Nanobody variants against yeast prephenate dehydrogenase

This site on prephenate dehydrogenase (TYR1) from Saccharomyces cerevisiae poses a problem of mixed chemistry. Hydrophobic side chains lie among acidic and basic ones, so a binder must cover nonpolar surface while finding partners for the polar groups it shields from water.

Target sequence: KVIGIIGLGDMGLLYANKFTDAGWGVICCDREEYYDELKEKYASAKFELVKNGHLVSRQSDYIIYSVEASNISKIVATYGPSSKVGTIVGGQTSCKLPEIEAFEKYLPKDCDIITVHSLHGPKVNTEGQPLVIINHRSQYPESFEFVNSVMACLKSKQVYLTYEEHDKITADTQAVTHAAFLSMGSAWAKIKIYPWTLGVNKWYGGLENVKVNISLRIYSNKWHVYAGLAITNPSAHQQILQYATSATELFSLMIDNKEQELTDRLLKAKQFVFGKHTGLLLLD

Starting nanobody: EVQLLESGGGEVQPGGSLRLSCAASGFTFSSYEIHWYRQAPGKQREWVSTITEGGDTNYASSVKGRFTISRDNAKNTLYLQMSSLRAEDTAVYYCAKDSAYGWRWYSEDYWGQGTLVTVKP

All structures and binding changes here are computed predictions, not measurements. Numbering runs sequentially along each chain, not by an antibody scheme. Each variant mutates the reference, meaning the best binder so far, and is compared with it.

Binder Asn58, in CDR2, only grazes target Glu40 and Lys41. Does p.Asn58Glu disrupt association with the target?

Result: No, predicted association is about the same, and the reference stays. Glutamate could be attracted to the lysine and repelled by its acidic neighbour, but the variant's placement is too uncertain to tell.

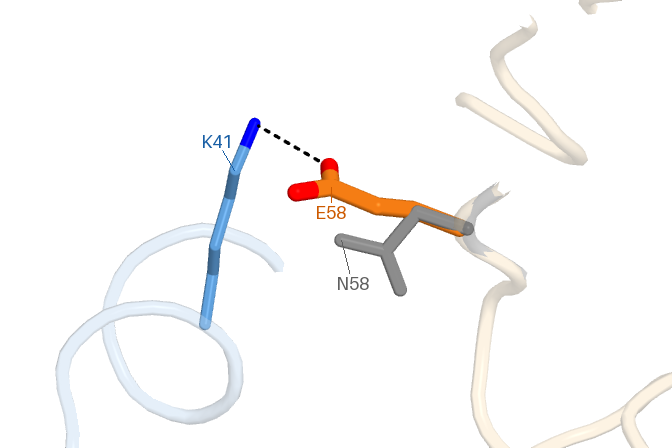
The p.Asn58Glu site beside target Lys41, with the old side chain gray, the new one orange and the target blue. The close-ups each come from a single predicted structure, whose polar contacts are dashed; the text counts only contacts that most of the models share.

Binder Ser99, in CDR3, has no consistent contact with the target. Is p.Ser99His expected to enhance or reduce affinity?

Result: It is expected to reduce affinity, so serine stays. No reliable bound structure emerges; the imidazole ring may be too bulky for this part of the loop.

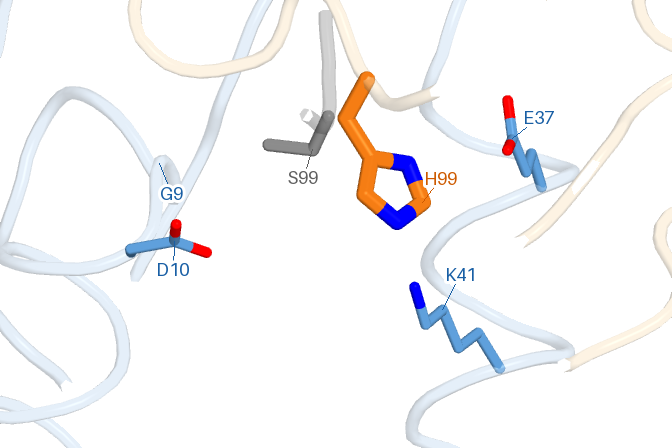
The p.Ser99His site with target Gly9, Asp10, Glu37 and Lys41.

Hypothetically, would p.Ser99Thr, which adds a methyl group to that same unengaged serine, make binding worse or better?

Result: Better, by prediction, and this variant becomes the reference. Thr99 also lacks a steady target partner. Elsewhere, binder Trp47 gains contact with target Glu40 and binder Asp98 escapes the like charge of target Asp10, although binder Tyr101 loses contact with target Asp30. The branched side chain may act indirectly by adjusting the loop's shape.

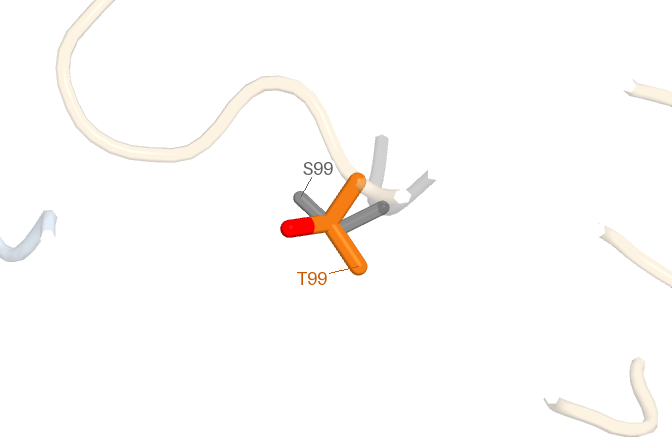
The p.Ser99Thr site in the binder.

Sorry for my English, but after p.Thr99Tyr, at this CDR3 position with no regular target contact, does binding go down?

Result: Yes, predicted binding falls sharply, and threonine stays. The complex cannot be modelled with confidence. Since histidine and tyrosine both fare poorly, the position probably lacks room for a ring.

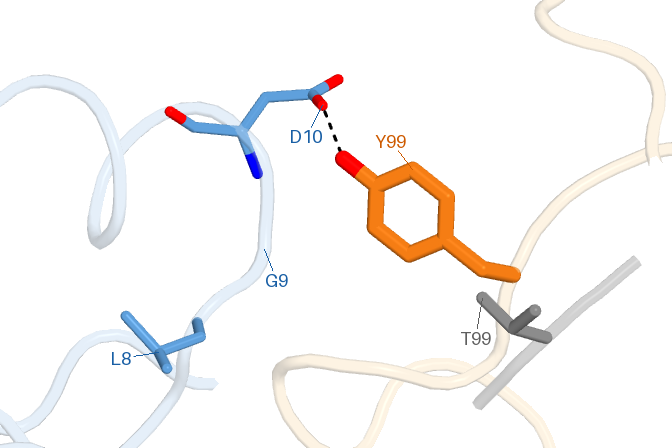
The p.Thr99Tyr site with target Leu8, Gly9 and Asp10.

Binder Trp103, in CDR3, nestles among target Ile6, Gly7, Asp30, Arg31, Val67, Ile75 and Tyr79, and its backbone hydrogen-bonds to target Asn71. Does p.Trp103Gln improve complementarity?

Result: No, modelled binding worsens greatly, and tryptophan is kept. The new contacts are uncertain, but a flexible, polar glutamine probably cannot replace a broad ring in this largely hydrophobic pocket.

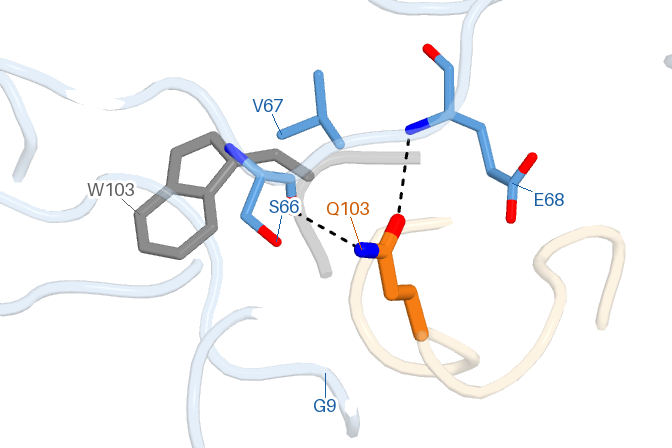
The p.Trp103Gln site with target Gly9, Ser66, Val67 and Glu68.

Binder Glu53, in CDR2, forms a salt bridge with target Lys123. Could you help me understand how p.Glu53Ser affects recognition?

Result: Recognition is predicted to suffer, so glutamate remains. The variant has no dependable bound arrangement. Serine is short and uncharged, which makes loss of the salt bridge the likely cost.

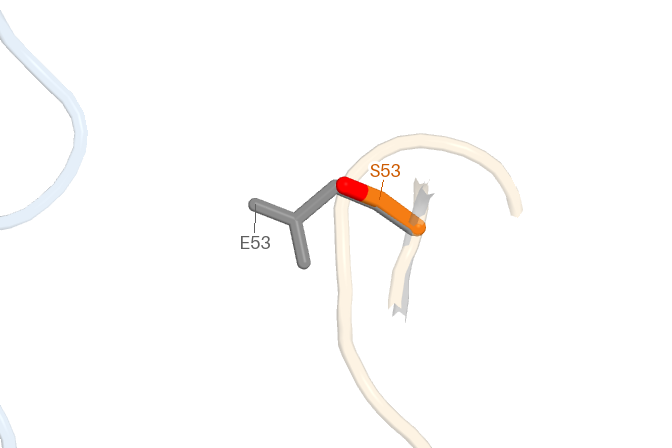
The p.Glu53Ser site in the binder.

Binder Trp105, in CDR3, merely brushes target Asn71. Does p.Trp105Asp disrupt association?

Result: No, predicted association is promoted, and Asp105 joins Thr99 in the reference. The aspartate hydrogen-bonds to target Ser70 and Asn71. A compact acceptor seems to suit these polar donors better than a large, mostly unused ring.

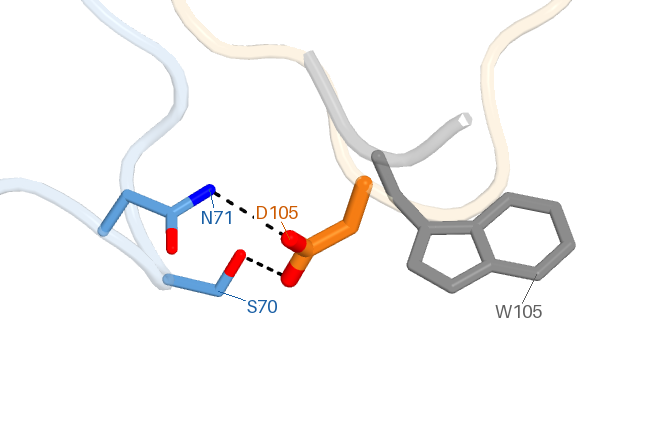
The p.Trp105Asp site with target Ser70 and Asn71.

Binder Ala100, in CDR3, rests against target Tyr34. Is p.Ala100Ile expected to enhance or reduce affinity?

Result: It is expected to reduce affinity and is not kept. Isoleucine still meets target Tyr34, but binder framework residues Tyr37 and Trp47 lose their contacts with target Glu37. The extra bulk may shift the binder, and new contacts, including a salt bridge from binder Glu33 to target Lys123, apparently do not compensate.

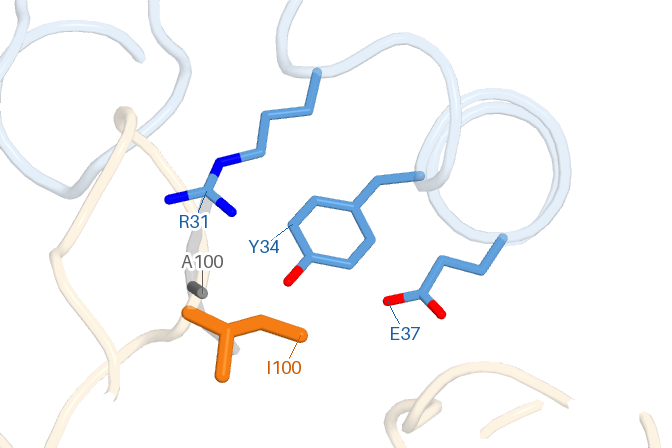
The p.Ala100Ile site with target Arg31, Tyr34 and Glu37.

Hypothetically, would p.Ala100Gly, which removes the methyl group of that alanine beside target Tyr34, make binding worse or better?

Result: Far better, as computed, and Gly100 enters the reference. Glycine only skims target Asp30, Arg31 and Tyr34, so direct contacts do not explain the gain. Having no side chain may let the loop settle closer or adopt a more favourable backbone shape.

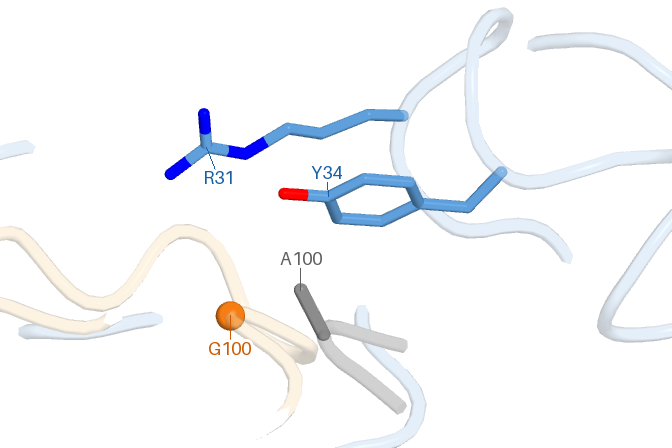
The p.Ala100Gly site with target Arg31 and Tyr34.

May I ask whether binding goes down after p.Gly100Thr, which replaces the glycine lightly touching target Asp30, Arg31 and Tyr34?

Result: Yes, predicted binding drops steeply, and glycine stays. Threonine presses against target Tyr34 and hydrogen-bonds to it, while its backbone bonds to target Arg31. However, binder Tyr37 and Arg45 lose contacts with target Glu37, and Arg45 also leaves target Tyr34. The local gains seem to come at the framework's expense.

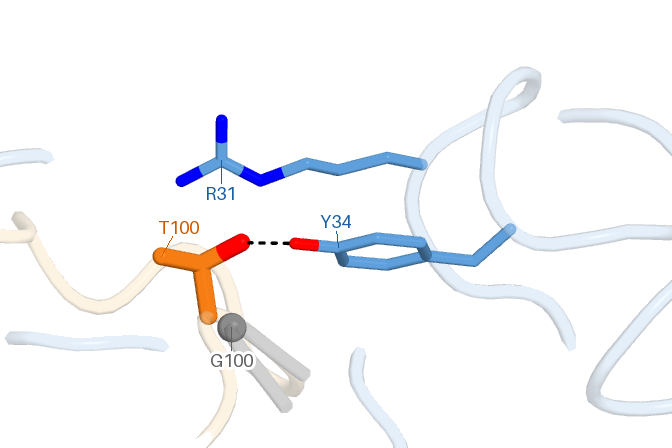
The p.Gly100Thr site with target Arg31 and Tyr34.

Binder Trp103 occupies the pocket that includes target Ile6, Val67, Ile75 and Tyr79. Does p.Trp103Tyr improve complementarity?

Result: No, modelled binding is essentially unchanged, and the reference keeps tryptophan. Tyrosine touches the same pocket residues, keeps the backbone bond to target Asn71 and adds hydrogen bonds to target Asp30 and Arg31. Set beside glutamine, this suggests that an aromatic ring is what matters.

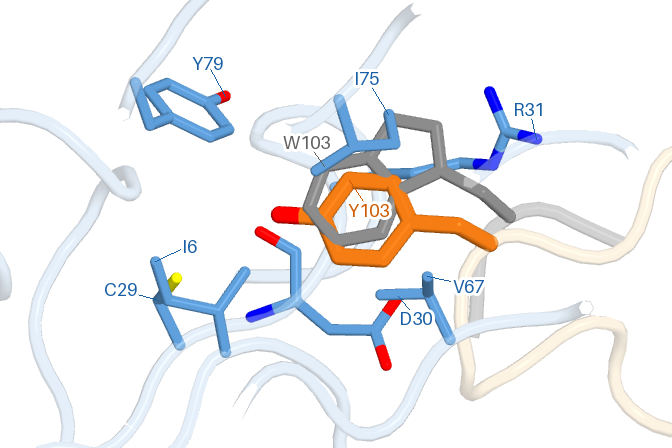
The p.Trp103Tyr site with target Ile6, Asp30, Arg31, Val67, Ile75 and Tyr79.

The backbone of binder Gly102, in CDR3, hydrogen-bonds to target Asp30 and to the backbone of target Glu68. I wonder, what does p.Gly102Tyr do to recognition?

Result: Predicted recognition suffers severely, so glycine is retained. No trustworthy placement is found. The backbone probably approaches the target so closely here that a large side chain has nowhere to go.

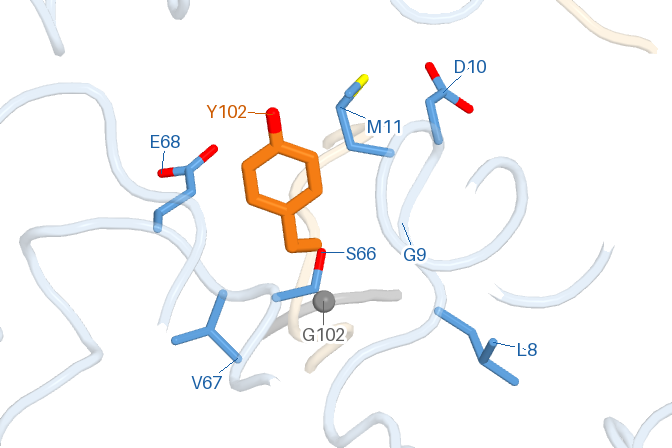
The p.Gly102Tyr site with target Leu8 to Met11 and Ser66 to Glu68.

Binder Asp98, in CDR3, makes a salt bridge with target Lys222. Does p.Asp98Gln disrupt association?

Result: Yes, association is predicted to be strongly disrupted, and aspartate stays. Glutamine hydrogen-bonds to the lysine but lacks the opposing charge. Binder Tyr37 and Arg45 also lose contacts with target Glu37 and Tyr34, respectively. Salt bridges gained elsewhere seem unable to replace this anchor.

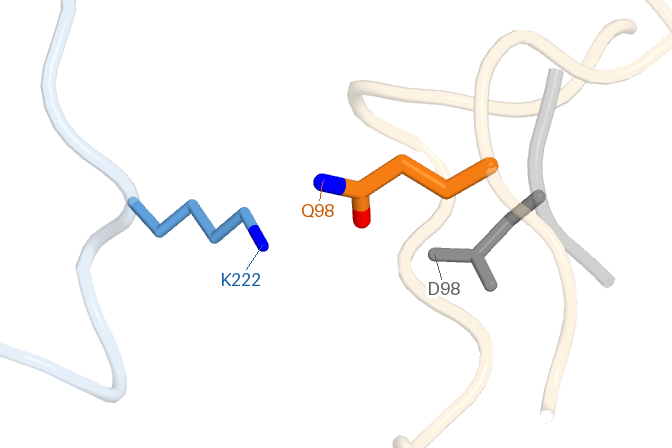
The p.Asp98Gln site with target Lys222.

Binder Gly100 lies just within reach of target Asp30, Arg31 and Tyr34. Is p.Gly100Ser expected to enhance or reduce affinity?

Result: It is expected to reduce affinity greatly, and glycine remains. Serine touches and hydrogen-bonds to target Tyr34. Although new contacts form with target Lys41, binder Arg45 loses target Tyr34 and Glu37, and binder Trp47 loses target Glu40. Even a small side chain here appears to displace the framework.

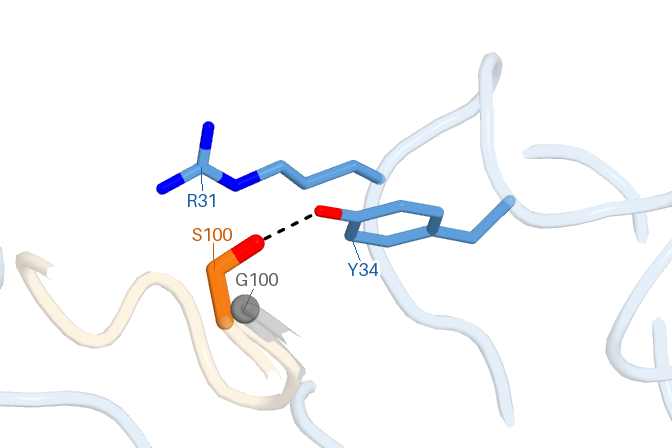
The p.Gly100Ser site with target Arg31 and Tyr34.

The best design overall carries p.Ser99Thr/p.Ala100Gly/p.Trp105Asp. It has a confidently modelled interface and is predicted to bind far better than the start.

Final sequence: EVQLLESGGGEVQPGGSLRLSCAASGFTFSSYEIHWYRQAPGKQREWVSTITEGGDTNYASSVKGRFTISRDNAKNTLYLQMSSLRAEDTAVYYCAKDTGYGWRDYSEDYWGQGTLVTVKP

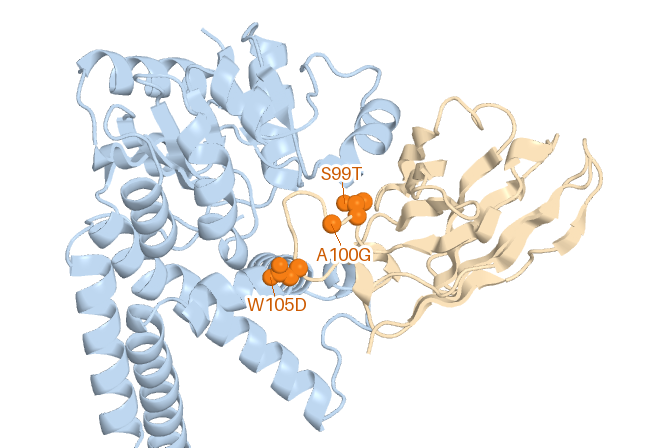
The whole final complex, with the target pale blue, the binder pale orange and side chains that differ from the start as orange spheres.

What does this target want from a binder? The predictions favour a close-fitting CDR3 with tryptophan or tyrosine at 103 in the hydrophobic pocket, glycines at 100 and 102, and threonine at 99. Around it, they favour acidic binder side chains: Glu53 for target Lys123, Asp98 for target Lys222, and Asp105 for target Ser70 and Asn71. Binder Tyr101 and framework Tyr37, Arg45, Trp47 and Ser61, none of them varied here, engage the target helix from Tyr34 to Lys41.

The predictions disfavour rings at binder positions 99 and 102, every side chain tried at 100, loss of the ring at 103, and neutral replacements at 53 or 98. An added hydrogen bond appears to be a poor trade when it unsettles the framework's contacts with that helix.